Scientist: The target is a bacterial ABM domain-containing protein, and the site is a mostly helical surface with both hydrophobic and charged side chains. The binder is a nanobody, numbered sequentially rather than by an antibody scheme.

Target: MPQGKEAKMIVRIGEFQAAEGKSEDLYDFLQSLSSYITQSKGCISYDVFRKYDSPESFAVIERWLSVEAHKASVDNFPKDQMKAAMPLFGRAPKGSYYQS

Starting nanobody: QVQLQESGGGLVQPGSSLRLSCAASGFDFLRQLMHWVRQAPGKGPEWVSIIFRSGDVKNYATSVKGRFSISRDNPSKTLYLQMNSLRPEDSAVYYCARGMPVPTPKSTRLPSAYRGQGTQVTVSS

Folding the sequences together gives this model.
């Protein structure tokens, strides 16, 4: 809960779609990122959701102290591990920043 | 209690093979993606391989691709790493890990809650 003086929380909403037959593997991967992301500087929360009517689709809702903090976590993530997960994605993930 | 116990390391010559095992307990192994990571003296942890819950989806670091093979036996809750054509640069303590095996901001080591104690592999002529 970012309660510093005049802190504005940033919400990042990511959208993910699994490759054919990879829905549970993608879910596992997105859930496994929690330990890295929640320990990154500036992370408030990280939650994975299944899309209600589409078992291949997921949303990840993240809360951050700043856009820069989220970008730093992405830049610091090990490239080999991200590359290893690429076969799970049916299309490029999408994401946008929101502010309260 | 989450427990992971690696075994199968040893001292071998270049070109040799070794098979590492990791016995898991205290968590739902069947729903966990699993990793192998390794750490050489004076270096940070190096990710080696990942395997997803069914065992059918797996991948490797570039440095070991084609030489190492990850597998799992879900009924016995055991993870394996077959290491072929070993090289001196493969020398390290090898850990099995669950979750995301990256160092925390407070340490250059993997948190012990996510890995076992490790097994030493030494490749030397």
């Amino acid at each position: 809960m970012p309660q510093g003086k005049e802190a504005k929380m940033i919400v990042r909403i990511g959208e993910f779609q699994a490759a054919e037959g990879k829905s549970e593997d993608l879910y596992d991967f997105l859930q496994s990122l929690s330990s890295y992301i929640t320990q990154s500087k500036g992370c408030i929360s990280y939650d994975v959701f299944r899309k209600y009517d589409s078992p291949e689709s997921f949303a990840v809702i993240e809360r951050w102290l700043s856009v820069e903090a989220h970008k730093a976590s992405v830049d610091n993530f090990p490239k080999d591990q991200m590359k290893a997960a690429m076969p799970l994605f049916g299309r490029a993930p999408k994401g946008s920043y929101y502010q309260s | 209690q989450v427990q992971l116990q690696e075994s199968g390391g040893g001292l071998v010559q270049p070109g040799s093979s070794l098979r590492l095992s990791c016995a898991a307990s205290g968590f739902d192994f069947l729903r966990q993606l699993m990793h192998w990571v390794r750490q050489a003296p004076g270096k940070g942890p190096e990710w080696v391989s990942i395997i997803f819950r069914s065992g059918d989806v797996k991948n490797y670091a570039t440095s070991v691709k084609g030489r190492f093979s990850i597998s799992r036996d879900n009924p016995s809750k055991t993870l394996y790493l077959q290491m072929n054509s070993l090289r001196p640069e493969d020398s390290a303590v090898y850990y099995c890990a669950r979750g995301m095996p990256v160092p925390t901001p407070k340490s250059t080591r993997l948190p012990s809650a996510y890995r076992g104690q490790g097994t030493q592999v030494t490749v030397s002529s």

Colleague: Every structure and outcome here is a computational prediction, with no binding measurements behind it.

Scientist: The binder's Phe52, in CDR2, rests against target Asp25, Phe29 and Leu88. What does Phe52Lys do?

Colleague: It is predicted to diminish binding sharply. No reliable pose emerges, probably because a charged chain cannot replace a ring on this largely hydrophobic patch.

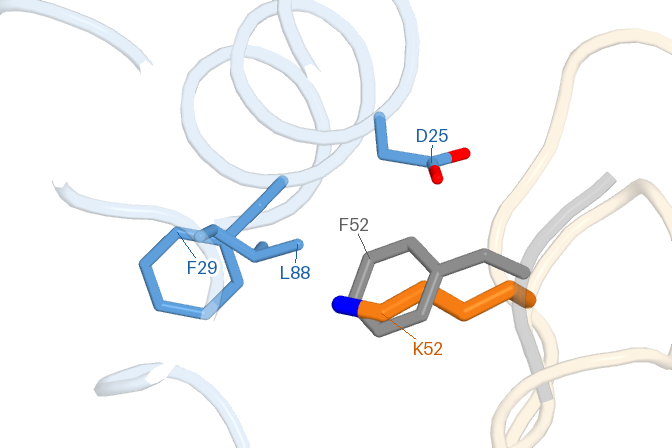
Phe52Lys, with the old side chain gray, the new one orange, and target Asp25, Phe29 and Leu88 blue. Dashes in these pictures mark polar contacts in a single prediction; the discussion ignores those that don't recur across predictions.

Scientist: Framework Asn59 touches target Ala84. How about Asn59Tyr?

Colleague: Computed binding goes down. Tyrosine keeps that contact and reaches target Pro87, but binder Val57 leaves target Lys22, suggesting that the ring displaces its neighbors.

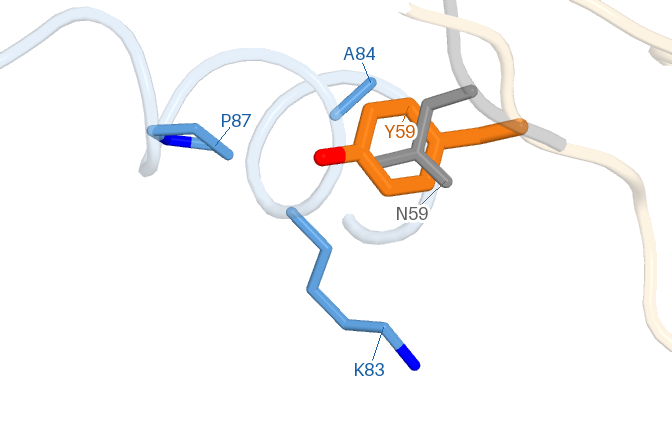
Asn59Tyr beside target Lys83, Ala84 and Pro87.

Scientist: And Leu33Gln/Asp56Ser? In CDR1, Leu33 lies against target Asp28, Phe29 and Ser32, while CDR2's Asp56 has no stable partner.

Colleague: This mutant outperforms the start in silico and becomes the current lead. Gln33 still touches target Phe29 and hydrogen-bonds to its backbone and to Ser32, while Ser56 grazes target Lys22. The polar bonds may help, though this pair alone cannot assign credit.

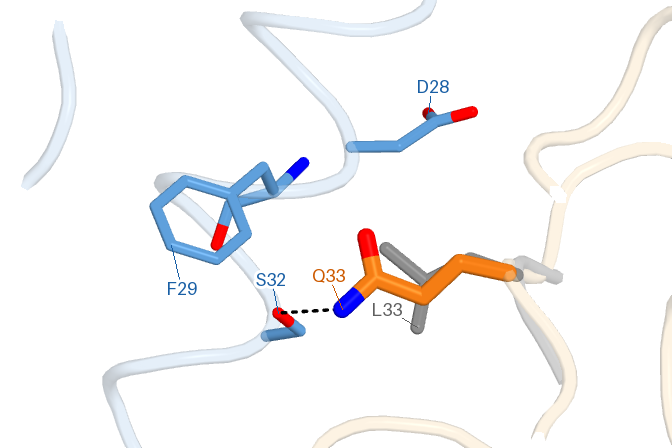
Leu33Gln with target Asp28, Phe29 and Ser32.

Scientist: Val102 in CDR3 sits on target Tyr36 and Pro78. What happens with Val102Trp?

Colleague: It underperforms the current lead in silico. Tryptophan only skims target Pro78 and Gln81, so it seems too large for valine's seat.

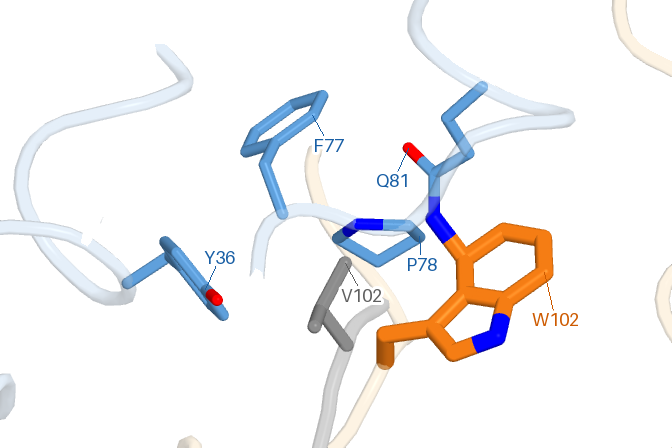
Val102Trp near target Tyr36, Phe77, Pro78 and Gln81.

Scientist: Take Gln33Asn/Asn59Met. Gln33 bonds to target Phe29 and Ser32, and Asn59 to the backbone of target Ala84.

Colleague: Computed binding falls steeply, and the nanobody cannot be placed with confidence. Asparagine may be too short, and methionine lacks the bonding amide, but either could be responsible.

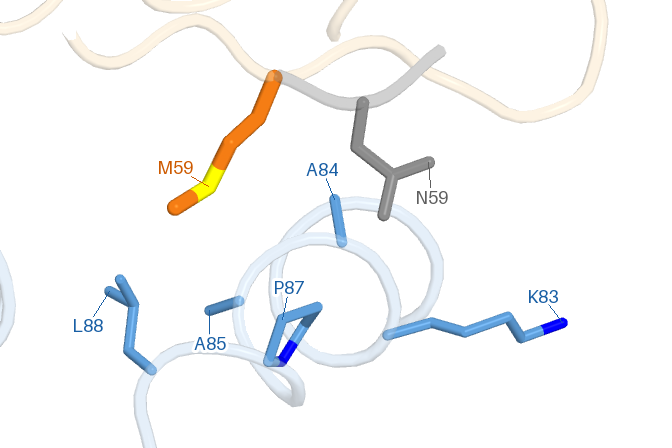
Asn59Met among target Lys83, Ala84, Ala85, Pro87 and Leu88.

Scientist: CDR3's Met100 contacts target Phe29, Ser32, Leu33 and Phe77. What about Met100Trp?

Colleague: It underperforms badly in silico. The ring leaves target Leu33 and Phe77 for Asp28, Ala85 and Leu88. It stays on target Phe29, apparently crowding binder Gln33 and Phe52 off that residue.

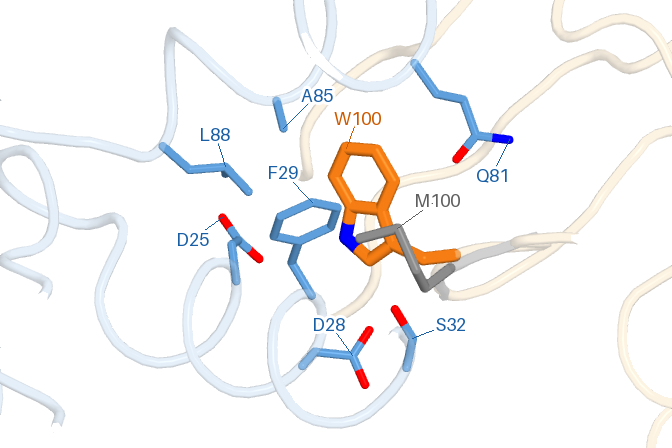
Met100Trp, with the old binder overlaid on the new pose, near target Asp28, Phe29, Ser32, Ala85 and Leu88.

Scientist: Suppose Gln33Leu restores the original residue where glutamine bonds to target Phe29 and Ser32?

Colleague: That is predicted to diminish binding. Leucine again lies against target Asp28, Phe29 and Ser32, without hydrogen bonds. Since binder Ser56 stays, this isolates a benefit from glutamine, probably through its amide.

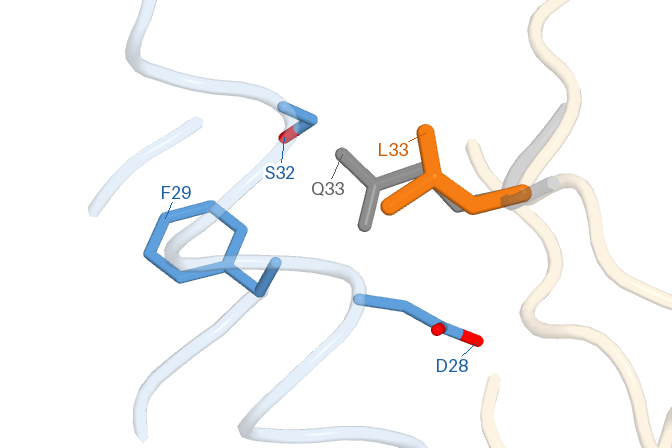
Gln33Leu against target Asp28, Phe29 and Ser32.

Scientist: Thr108 in CDR3 has no lasting target contact. Does Thr108Val matter?

Colleague: Computed binding drops. Valine makes no steady contact either. Some contacts shift elsewhere, but they offer no clear explanation.

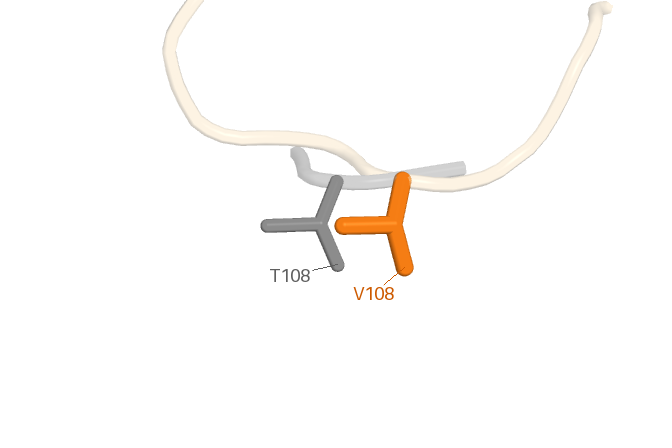
Thr108Val, with no target residue close enough to draw.

Scientist: What of Ser54His/Pro101Leu? CDR2's Ser54 brushes target Asp25, and CDR3's Pro101 brushes target Gln81.

Colleague: The pair is predicted to diminish binding greatly. His54 grazes target Glu24 and Asp25, and Leu101 meets target Gln81, bonding through its own backbone. Binder Gln33 loses its bond to target Phe29, but the contacts hardly explain so large a drop.

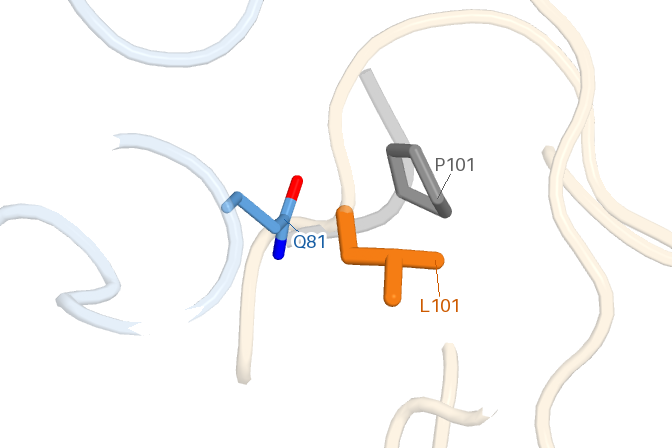
Pro101Leu beside target Gln81.

Scientist: And Val57Arg/Pro105Met? CDR2's Val57 leans on target Lys22 and Leu88, while CDR3's Pro105 just reaches target Gln39.

Colleague: Computed binding goes far down. Arg57 leaves target Leu88 and puts positive charge beside Lys22, while Met105 finds no steady partner. Repulsion is plausible, though the substitutions aren't separated.

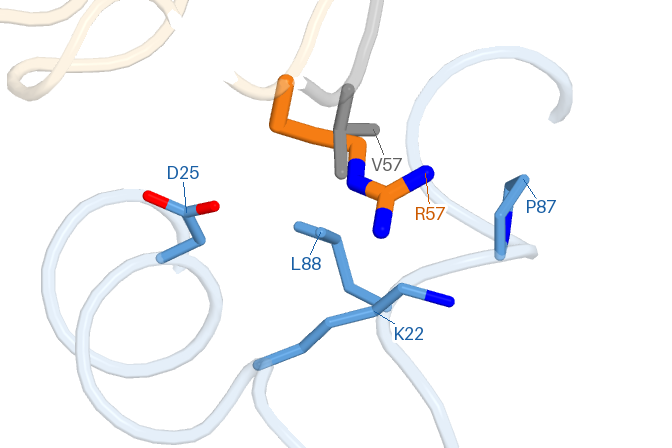
Val57Arg with target Lys22, Asp25, Pro87 and Leu88.

Scientist: Binder Phe52 now covers target Asp25, Phe29, Ala85 and Leu88. How does Phe52Leu fare?

Colleague: It underperforms severely in silico, with no dependable pose. Hydrophobicity alone seems insufficient, so the ring's size and flatness probably matter.

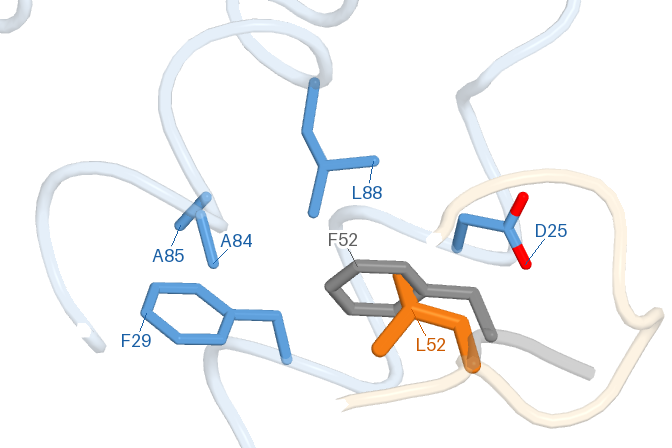
Phe52Leu amid target Asp25, Phe29, Ala84, Ala85 and Leu88.

Scientist: Consider Arg53Ser/Leu110Ile. CDR2's Arg53 forms salt bridges with target Glu24 and Asp28, and CDR3's Leu110 has no regular contact.

Colleague: Computed binding goes up, making this the current lead. Ser53 hydrogen-bonds to target Asp25 and Asp28, binder Arg31 takes over the salt bridges, and Ile110 stays unengaged. Serine may make room for Arg31, though its effect isn't isolated. Binder Gln33's bond to target Phe29 disappears, so that bond looks dispensable.

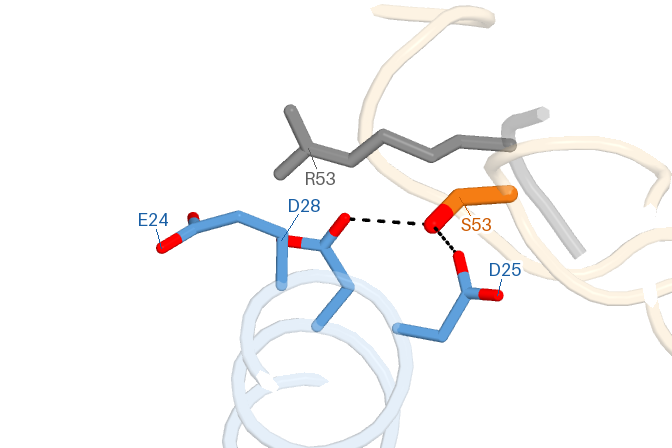
Arg53Ser facing target Glu24, Asp25 and Asp28.

Scientist: What about Phe52Tyr/Ser53Arg? Phe52 spans target Asp25, Phe29, Ala84, Ala85 and Leu88, and Ser53 bonds to those aspartates.

Colleague: A large loss of binding is predicted. Tyr52 keeps only target Asp25 and Leu88, and Arg53 reclaims the salt bridges from binder Arg31. The hydroxyl may suit the hydrophobic patch poorly, but both substitutions could contribute.

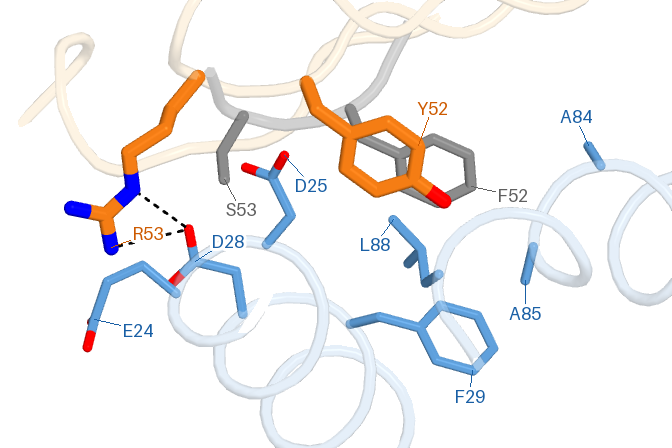
Phe52Tyr/Ser53Arg with target Glu24, Asp25, Asp28, Phe29 and Leu88.

Scientist: And Arg31Gly/Tyr114Asn? CDR1's Arg31 pairs with target Glu24 and Asp28, near target Arg50, while CDR3's Tyr114 skims target Ser35.

Colleague: This mutant underperforms by a wide margin in silico. Gly31 only grazes target Asp28, binder Ser53 loses its bond to that residue, and Asn114 has no stable contact. The missing salt bridges are a likely contributor.

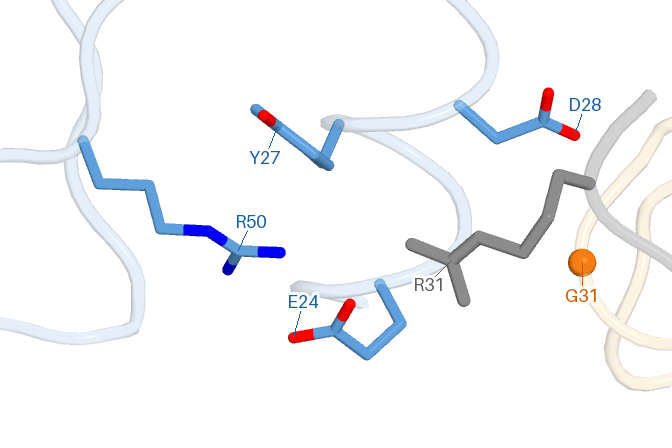
Arg31Gly near target Glu24, Tyr27, Asp28 and Arg50.

Scientist: Binder Gln33 still hydrogen-bonds to target Ser32. What does Gln33Arg give?

Colleague: Much weaker computed binding. Arginine keeps that bond and touches target Phe29, but binder Met100 loses target Leu33 and Phe77, and binder Ser53 loses its bond to target Asp25. The longer, charged chain seems to disturb its surroundings.

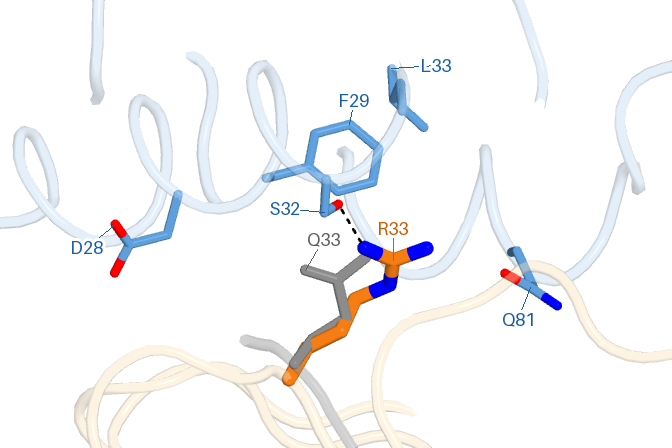
Gln33Arg among target Asp28, Phe29, Ser32, Leu33 and Gln81.

Scientist: How about Phe52Asp/Asn59Ile? Phe52 occupies the patch around target Phe29 and Leu88, and Asn59 bonds to target Ala84's backbone.

Colleague: Computed binding plunges, and no credible pose remains. Aspartate would bring charge to a hydrophobic patch beside target Asp25, and isoleucine lacks the amide, so either may hurt.

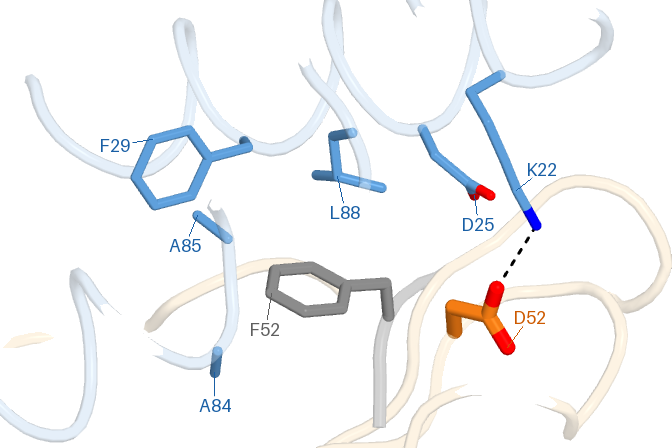
Phe52Asp with target Asp25, Phe29, Ala84, Ala85 and Leu88.

Scientist: Take Arg31Asp/Val102Trp. Arg31 bridges to target Glu24 and Asp28, and Val102 rests on target Tyr36 and Pro78.

Colleague: Together they are predicted to diminish binding heavily. Asp31 sits near target Asp28, probably repelling it, and Trp102 only brushes target Tyr36, Pro78 and Gln81. That tryptophan is unfavorable alone in an earlier lead, so the blame may be shared.

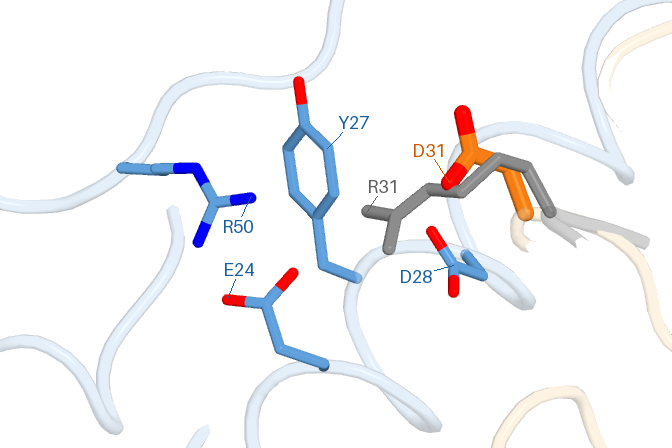
Arg31Asp beside target Glu24, Tyr27, Asp28 and Arg50.

Scientist: Binder Met100 now touches target Phe29, Leu33 and Phe77. What happens with Met100Ile?

Colleague: It is predicted to boost binding and becomes the current lead. Isoleucine keeps target Leu33 and Phe77 and trades Phe29 for Tyr36, while binder Pro101's backbone bonds to target Gln81. A compact, branched chain probably fits this hydrophobic spot more snugly.

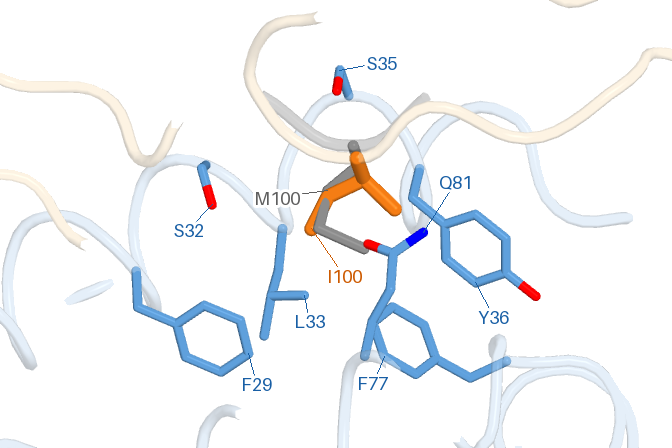
Met100Ile among target Phe29, Leu33, Tyr36, Phe77 and Gln81.

Scientist: Which design is best overall?

Colleague: That one, carrying Leu33Gln/Arg53Ser/Asp56Ser/Met100Ile/Leu110Ile. It far outperforms the start in silico, with a confidently predicted interface.

Final nanobody: QVQLQESGGGLVQPGSSLRLSCAASGFDFLRQQMHWVRQAPGKGPEWVSIIFSSGSVKNYATSVKGRFSISRDNPSKTLYLQMNSLRPEDSAVYYCARGIPVPTPKSTRIPSAYRGQGTQVTVSS

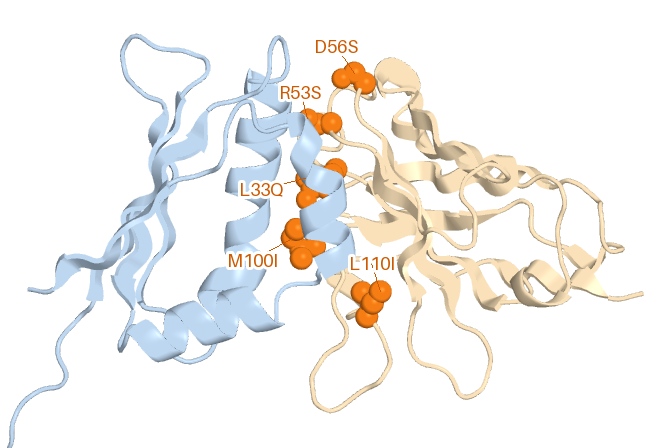
The final complex, with the target pale blue, the binder pale orange, and side chains that differ from the start as orange spheres.

Scientist: So what does this target want from a binder?

Colleague: The predictions favor closely sized hydrophobic side chains: Phe52 over target Phe29, Ala84, Ala85 and Leu88, Ile100 against target Leu33, Tyr36 and Phe77, and small valines at binder positions 57 and 102.

Around these, they favor matched polar partners. Binder Arg31 pairs with target Glu24 and Asp28, and a small Ser53 bonds to target Asp25 and Asp28. Gln33 reaches target Ser32, Ser56 reaches target Lys22, and Asn59 bonds to target Ala84's backbone. The evidence for binder positions 31, 53, 56 and 57 is less certain, since they change only in paired substitutions.

On the binder, the predictions argue against replacing Phe52, putting tryptophan at 100 or 102, or using tyrosine at 59 or leucine or arginine at 33. They also suggest avoiding like charges beside target Lys22 and Asp28.